# Substitutions in a nanobody against a DUF5071 protein

The target was a DUF5071 domain-containing protein from Hyphomicrobiales. Its binding site spanned helices and loops, mixing aromatic side chains with charged ones.

Target sequence: MIDVKGLIPRDKHDLDAVTTIQEAGYPAIAPILDELMEWTADGNWPVAHPLARFLSTLGRPIIEPVLRVLRGDDPTFKYFCLVTIVSALPVDVLKALESDLRRLAVNPSRWDKAEGVHEEAEAALLRLRS

Starting nanobody (VHH): EVQVVESGGGLVQPGGSLRLSCAASGFTFSAEDVAIAWYRQAPGNQHERVAIIAGLGYTYYPDSVKGRFTISRDNAKNTGYLQMNSLKSEDTAVYYCARRVSLGLGTPPEYYWGQGTQVTVSS

Backbone model:
Amino acid sequence: MIDVKGLIPRDKHDLDAVTTIQEAGYPAIAPILDELMEWTADGNWPVAHPLARFLSTLGRPIIEPVLRVLRGDDPTFKYFCLVTIVSALPVDVLKALESDLRRLAVNPSRWDKAEGVHEEAEAALLRLRS
Amino acid sequence: EVQVVESGGGLVQPGGSLRLSCAASGFTFSAEDVAIAWYRQAPGNQHERVAIIAGLGYTYYPDSVKGRFTISRDNAKNTGYLQMNSLKSEDTAVYYCARRVSLGLGTPPEYYWGQGTQVTVSS
């Protein structure tokens, strides 16, 4: 029986939820990965940084949640996803994001460009080439 | 009600330094709920964010300024700062300070902008 929805942070200050999520680990939290990603959308939220650090350790399971952010239309979320999660991914996991990173670097929307999404995508691509 | 005022702009030679200040008043949010960001806009270009500091002190910079610009804040004075070193001609722009308040999921972020301060890097 699933009870993992109770682990989703209740507000931006719910650091106890982050600790419980870390203790539960993957795959237990797999059903709520997208909800957990959403709580990393703003680097000013106290839960965002520790949660992003945890999510960046999951390996391949984090690929699809990250792709849903990078393919979405929230430039601030894309920026924080790139700087707090994608930046910490191992190169073999990062390779799965390459085509979307190229799109963001080469063809950013106006708002992606204003938030610096294209530059962070370029930085990630450089890690694939180094 | 809410006021955001930039200062510290001016004319400087390439390789020089400037320190911008961003004073705010009229906020009812605690300092940890407010991020401070600096944007710039050169003539004919769209604006871009060059620094942000979260209420808990985390900082983020695009690669174009990383290592040259440093954002900081003094919460007792309700003031943010942008230290700009090793300035280049491409840093010439109007610099705007913004206070970004985001209360959580389901609530759009609110931005409070200053009027801007001109930075000109020219020999």
């Amino acid at each position: 029986m699933i009870d993992v929805k109770g682990l989703i942070p209740r507000d931006k200050h719910d650091l106890d939820a982050v600790t419980t999520i870390q203790e539960a680990g993957y795959p237990a939290i797999a059903p709520i990965l997208d909800e957990l990603m959403e709580w990393t959308a703003d680097g000013n939220w106290p839960v965002a940084h520790p949660l992003a650090r945890f999510l960046s350790t999951l390996g391949r399971p984090i690929i699809e949640p990250v792709l849903r952010v990078l393919r979405g239309d929230d430039p601030t979320f894309k920026y924080f996803c790139l700087v707090t999660i994608v930046s910490a991914l191992p190169v073999d996991v990062l390779k799965a994001l390459e085509s979307d990173l190229r799109r963001l670097a080469v063809n950013p929307s106006r708002w992606d460009k204003a938030e610096g999404v294209h530059e962070e995508a370029e930085a990630a691509l450089l890690r694939l080439r180094s | 009600e809410v006021q955001v005022v930039e200062s510290g702009g001016g004319l400087v030679q390439p390789g020089g330094s400037l320190r911008l200040s961003c004073a705010a008043s009229g906020f009812t949010f605690s300092a940890e709920d407010v991020a401070i960001a600096w944007y710039r806009q050169a003539p004919g270009n769209q604006h871009e964010r060059v620094a942000i500091i979260a209420g808990l002190g985390y900082t983020y910079y695009p690669d174009s300024v990383k290592g040259r610009f440093t954002i900081s804040r003094d919460n007792a004075k309700n003031t943010g700062y942008l230290q700009m070193n090793s300035l280049k001609s491409e840093d010439t722009a109007v610099y705007y300070c913004a206070r970004r308040v985001s209360l959580g999921l389901g609530t759009p972020p609110e931005y409070y902008w200053g009027q801007g301060t001109q930075v000109t890097v020219s020999s």

Residues are numbered sequentially along each chain, not by an antibody scheme. The nanobody's binding loops, CDR1 to CDR3, gathered around the target's Asp42–Pro46 loop and reached a helical patch at Tyr79, Phe80 and Val83. Its framework met the region around target Glu115.

Each round made a substitution in the reference, the best nanobody so far. All structures and changes in binding were computed from modelled interfaces, and none was measured.

## Round 1: Ala31Pro

Ala31Pro in CDR1 was expected to hurt. Neither residue touched the target steadily, but binder Ser102 traded its hydrogen bonds to target Trp45 for a bond to Asn44, and binder His47 left target Trp111. Proline restricts the backbone, so it may have shifted how the nanobody sat.

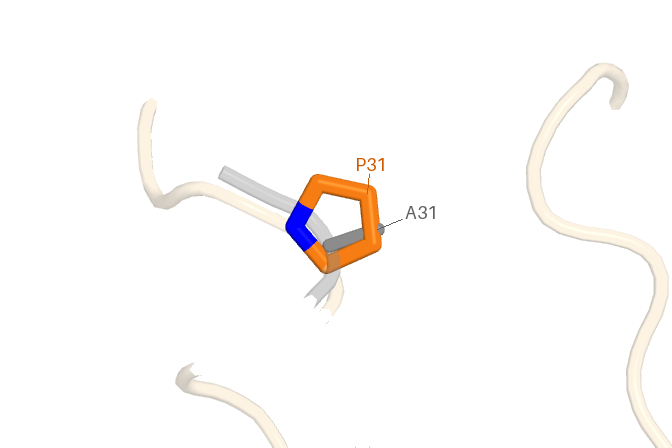
Ala31Pro, with the old side chain gray and the new one orange; target residues, blue in other close-ups, are too distant to appear. Each close-up shows one of several predicted models, with close polar atoms joined by dashes; the text goes by what most predictions agree on, which may be fewer bonds.

## Round 2: Tyr58Phe

With Tyr58Phe in CDR2, the design ranked lower. The tyrosine had rested against target His49. Phenylalanine lacks only its hydroxyl, which may therefore matter, but the variant could not be placed reliably on the target, leaving the cause uncertain.

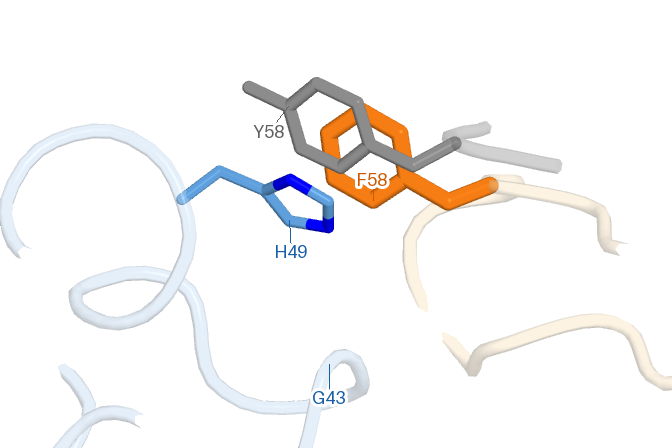
Tyr58Phe beside target Gly43 and His49.

## Round 3: Glu32Ile

Glu32Ile in CDR1 was predicted to be harmless, and the reference stood. Glutamate had made a backbone hydrogen bond to target Asn44, whereas isoleucine only grazed His13 and Asn44. The acidic side chain apparently contributed little.

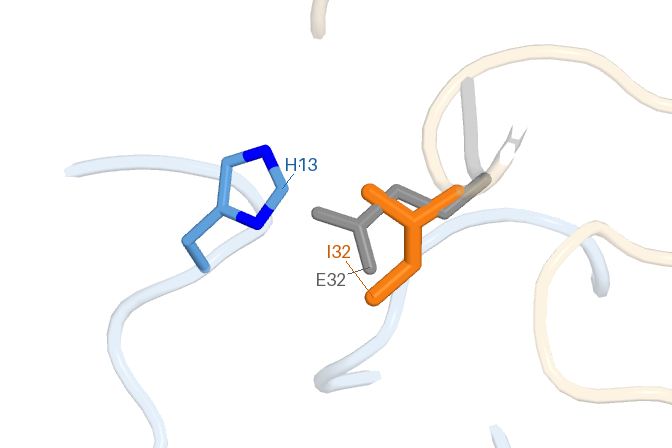
Glu32Ile near target His13.

## Round 4: Arg100Lys

Arg100Lys in CDR3 ranked level with the reference and was not kept. Lysine preserved arginine's salt bridge to target Asp42, suggesting that either positive side chain sufficed in this design.

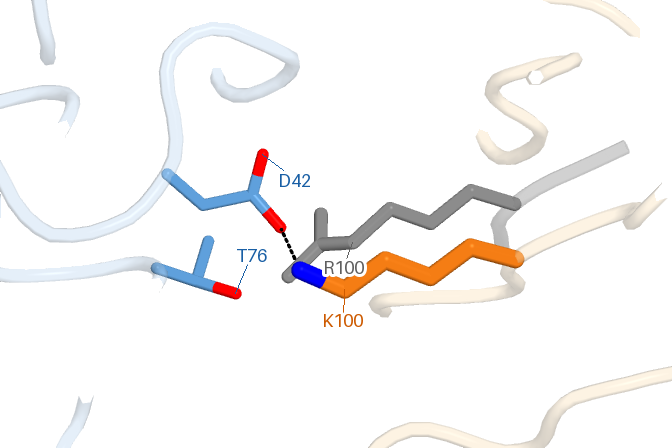
Arg100Lys with target Asp42 and Thr76.

## Round 5: Tyr60Phe

Tyr60Phe in CDR2 was computed to be unfavorable. Tyrosine had lain against target Tyr79, Phe80 and Val83, a hydrophobic patch that would ordinarily suit phenylalanine too. No dependable model of the new complex emerged, so a role for the hydroxyl remained a guess.

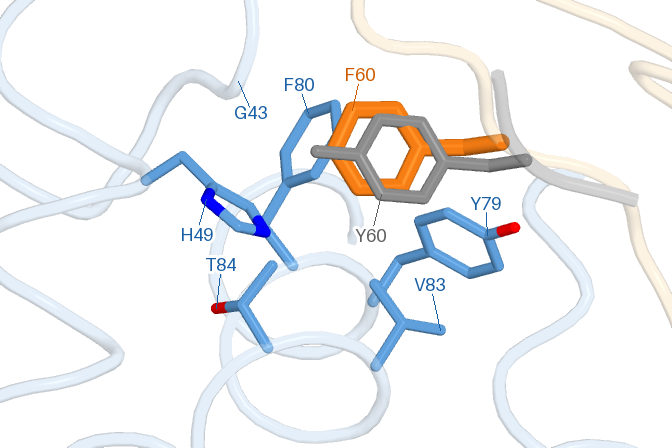
Tyr60Phe among target His49, Tyr79, Phe80 and Val83.

## Round 6: Leu56Val

Predicted binding was about the same with Leu56Val in CDR2, and leucine stayed. Both residues leaned on target Pro46, so a shorter hydrophobic side chain seemed adequate. Binder His47 lost contact with target Trp111 at no evident cost.

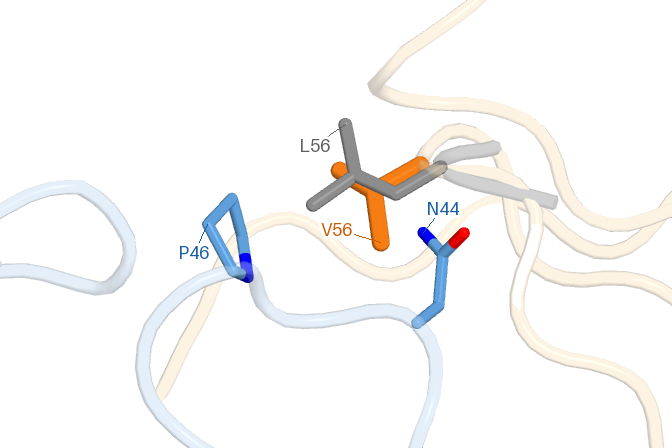
Leu56Val next to target Asn44 and Pro46.

## Round 7: Leu105Gln

The CDR3 variant Leu105Gln was predicted to bind more weakly. Leucine had nestled against target Glu38, Trp39 and Trp45. A polar amide probably suited the tryptophan rings less well, although the variant's placement was too uncertain to confirm this.

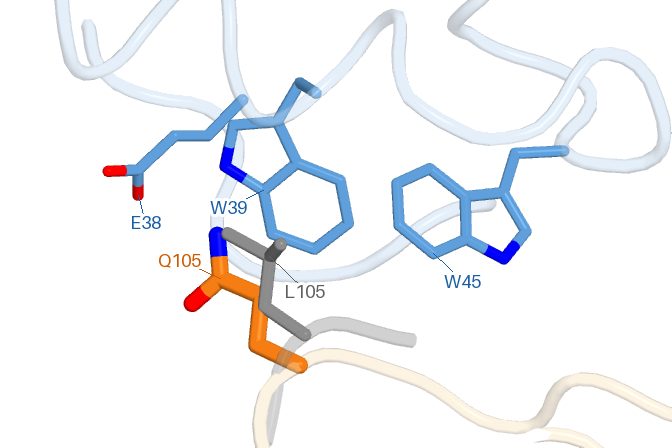
Leu105Gln with target Glu38, Trp39 and Trp45.

## Round 8: Pro109Ala

Pro109Ala in CDR3 was expected to help, and it entered the reference. Neither residue had a lasting contact with the target, so the contacts did not explain the gain. Removing proline's constraint may have let the loop settle more comfortably.

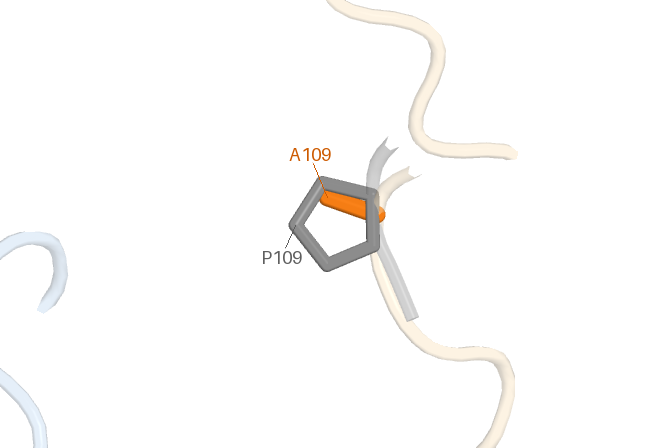
Pro109Ala, with no target residue near enough to draw.

## Round 9: Val34Tyr

Val34Tyr in CDR1 ranked higher and was carried forward with Ala109. Like valine, tyrosine only brushed target Asn44. Nearby, binder Glu32 gained a backbone hydrogen bond to target Lys12, while binder Asp33 lost its own to target Asn44. The benefit may have come indirectly, through the loop's shape.

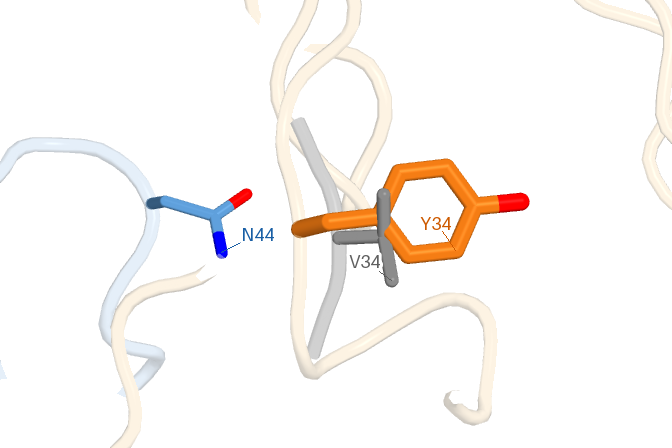
Val34Tyr near target Asn44.

## Round 10: Tyr58Gly

Tyr58Gly in CDR2 was predicted to be harmful. Removing the side chain ended the contact with target His49, and binder Glu32 lost its backbone bond to target Lys12. Since phenylalanine had also ranked lower, the position seemed to prefer the complete tyrosine.

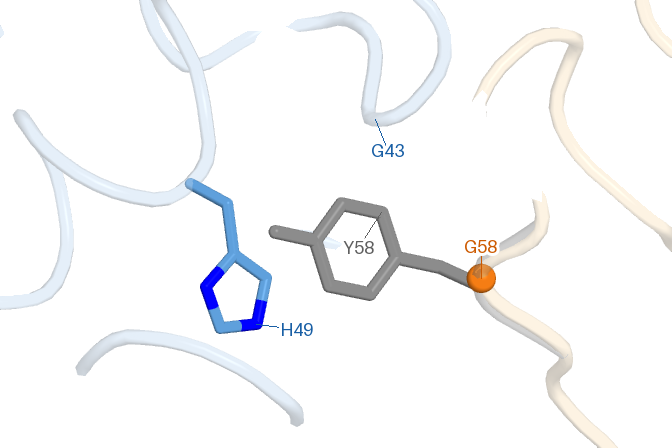
Tyr58Gly beside target Gly43 and His49.

## Round 11: Arg100Lys

Tried on the reference now carrying Tyr34 and Ala109, Arg100Lys ranked far lower. Lysine again kept the salt bridge to target Asp42, but here arginine had also touched Thr76, which lysine did not. Binder Gln46 lost contact with target Lys113 as well.

Arginine's added packing may explain the contrast with round 4. A substitution tolerated in one design can be costly in a close relative.

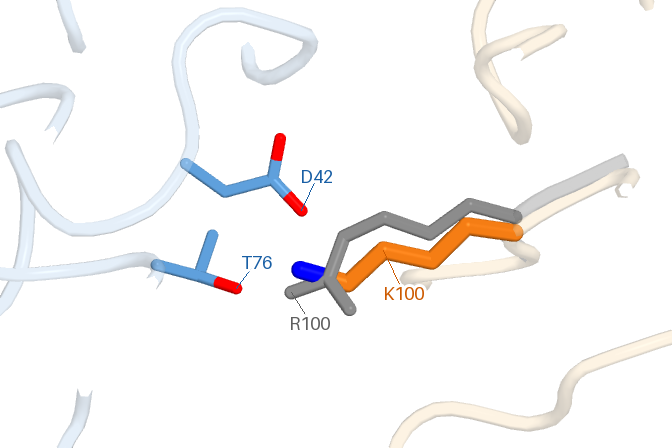
Arg100Lys alongside target Asp42 and Thr76.

## Round 12: Ala54Leu

The CDR2 variant Ala54Leu was predicted to bind much more tightly and became the reference. Alanine had touched only target Asn44, while leucine also reached Gly43 and Phe80, plausibly filling space between the target's loop and its aromatic patch.

Elsewhere, binder Tyr39 gained packing against target Glu115. Binder Ala35 parted from target Asn44, and backbone bonds from binder Glu32 to target Lys12 and binder Ser102 to target Trp45 disappeared. The gains apparently outweighed these losses.

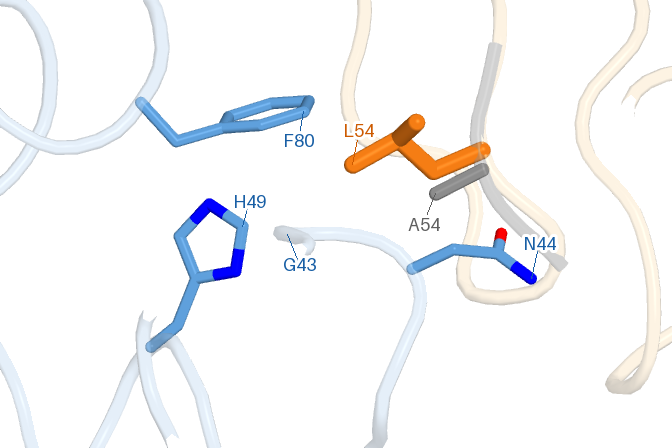
Ala54Leu amid target Gly43, Asn44, His49 and Phe80.

## Round 13: Asp33Phe

Asp33Phe in CDR1 was expected to hurt. The salt bridge to target Lys12 gave way to packing against Lys12 and His13 and a backbone bond to Asn44. Binder Ser102 also regained its backbone bond to target Trp45. The charge pair seemed worth more than these additions.

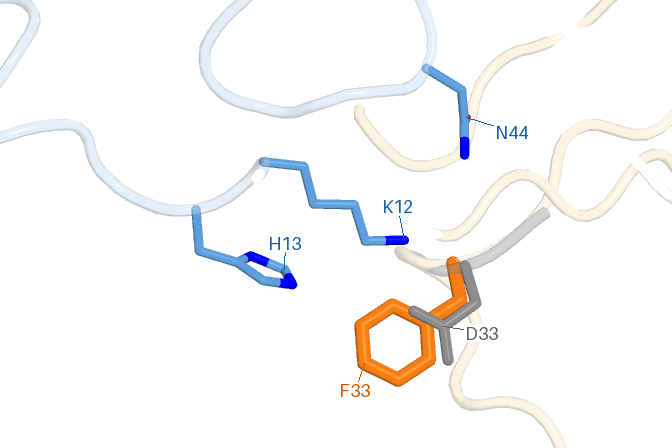
Asp33Phe with target Lys12, His13 and Asn44.

## Round 14: Arg100Asp

The CDR3 charge reversal Arg100Asp was computed to be strongly unfavorable. It replaced the salt bridge with a negative charge beside target Asp42 and gave up the Thr76 contact. Binder Tyr39 also lost its packing against target Glu115. Repulsion between the carboxylates probably compounded the loss of arginine's fit.

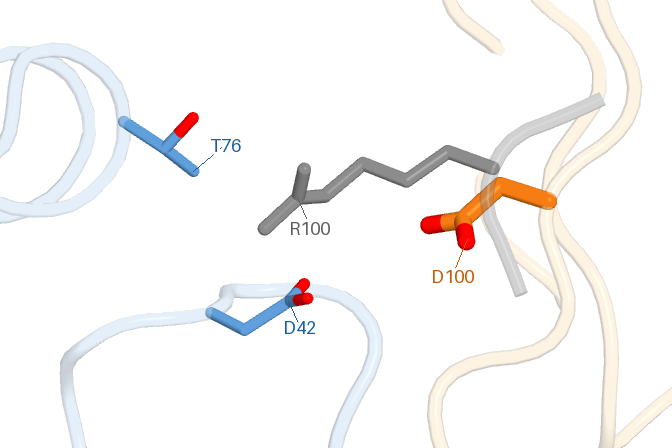
Arg100Asp near target Asp42 and Thr76.

## Round 15: Gly55Ser

Gly55Ser in CDR2 was computed to be neutral, so glycine remained. Serine kept the backbone bond to target Asn44 and added further hydrogen bonds to that residue. These may only have repaid the cost of taking polar groups out of water.

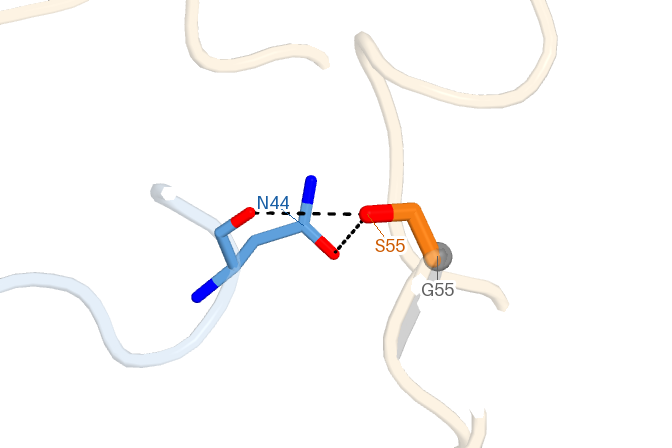
Gly55Ser beside target Asn44.

## Round 16: Tyr60Thr

Much weaker binding was predicted for Tyr60Thr in CDR2. In this reference, tyrosine hydrogen-bonded to target His49 while covering Tyr79, Phe80 and Val83. Threonine offered only a hydrogen bond to Tyr79, and binder Leu56 left target Pro46. Despite added contacts from binder Arg49 and Ser102, uncovering the hydrophobic patch was probably costly.

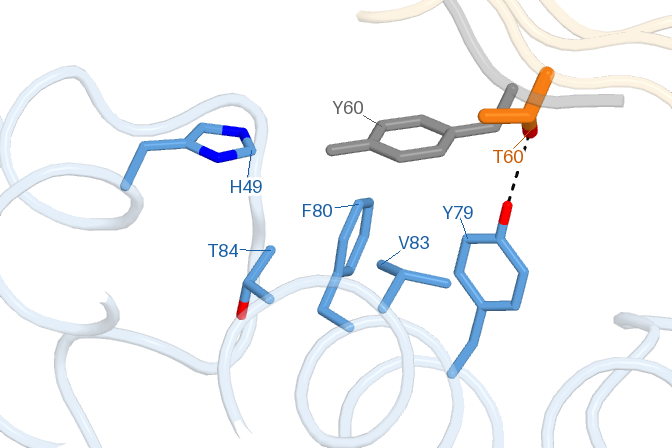
Tyr60Thr among target His49, Tyr79, Phe80 and Val83.

## Round 17: Tyr60Asn

Tyr60Asn ranked lower than the reference. Asparagine hydrogen-bonded to target Tyr79 and Glu120 but gave up tyrosine's packing and its bond to His49. Binder Leu56, Tyr58 and Leu105 lost contact with target Pro46, His49 and Trp45, respectively, although binder Glu32, Arg49 and Ser102 gained contacts. Together, the phenylalanine, threonine and asparagine variants suggested that both ring and hydroxyl mattered.

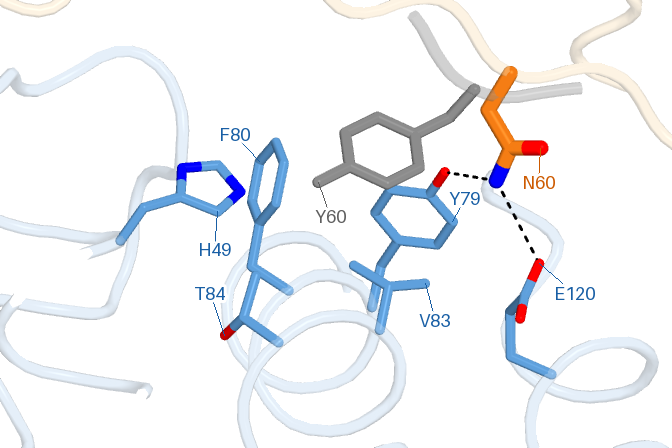
Tyr60Asn with target His49, Tyr79, Phe80, Val83 and Glu120.

## The final design

The best design combined Val34Tyr, Ala54Leu and Pro109Ala. It ranked far higher than the start, and its interface was predicted with confidence.

Final sequence: EVQVVESGGGLVQPGGSLRLSCAASGFTFSAEDYAIAWYRQAPGNQHERVAIILGLGYTYYPDSVKGRFTISRDNAKNTGYLQMNSLKSEDTAVYYCARRVSLGLGTPAEYYWGQGTQVTVSS

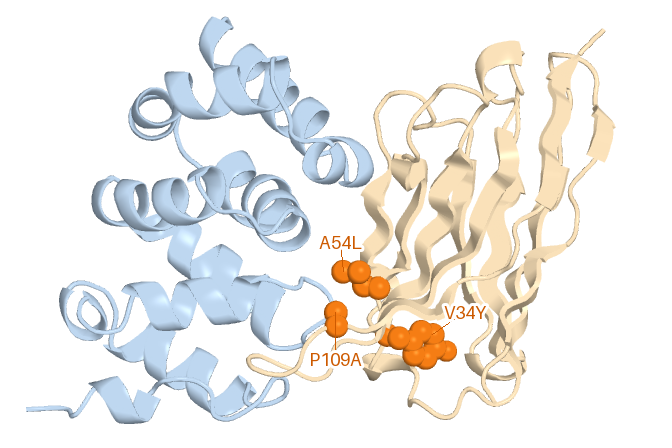
The final complex, with the target pale blue, the binder pale orange and the side chains changed from the start as orange spheres.

## What this target wants from a binder

In CDR2, the predictions favored leucine at binder position 54, reaching target Gly43, Asn44 and Phe80. They preferred tyrosine at 58, against target His49, and at 60, over the hydrophobic patch. Either leucine or valine served at 56, against target Pro46.

In the other loops, they favored aspartate at 33 for target Lys12, arginine at 100 for target Asp42 and Thr76, and leucine at 105 for target Trp39 and Trp45. Binder Tyr34 and Ala109 appeared to help indirectly. Binder Ser102 bonded to target Asp42 and Trp45, and framework Tyr39 and Arg49 engaged target Glu115, though these positions were never varied.

The predictions argued against proline at binder position 31, phenylalanine at 33, an acid or even lysine at 100, and trimming the tyrosines at 58 and 60. They also discouraged trading the packing at 60 or 105 for a polar side chain.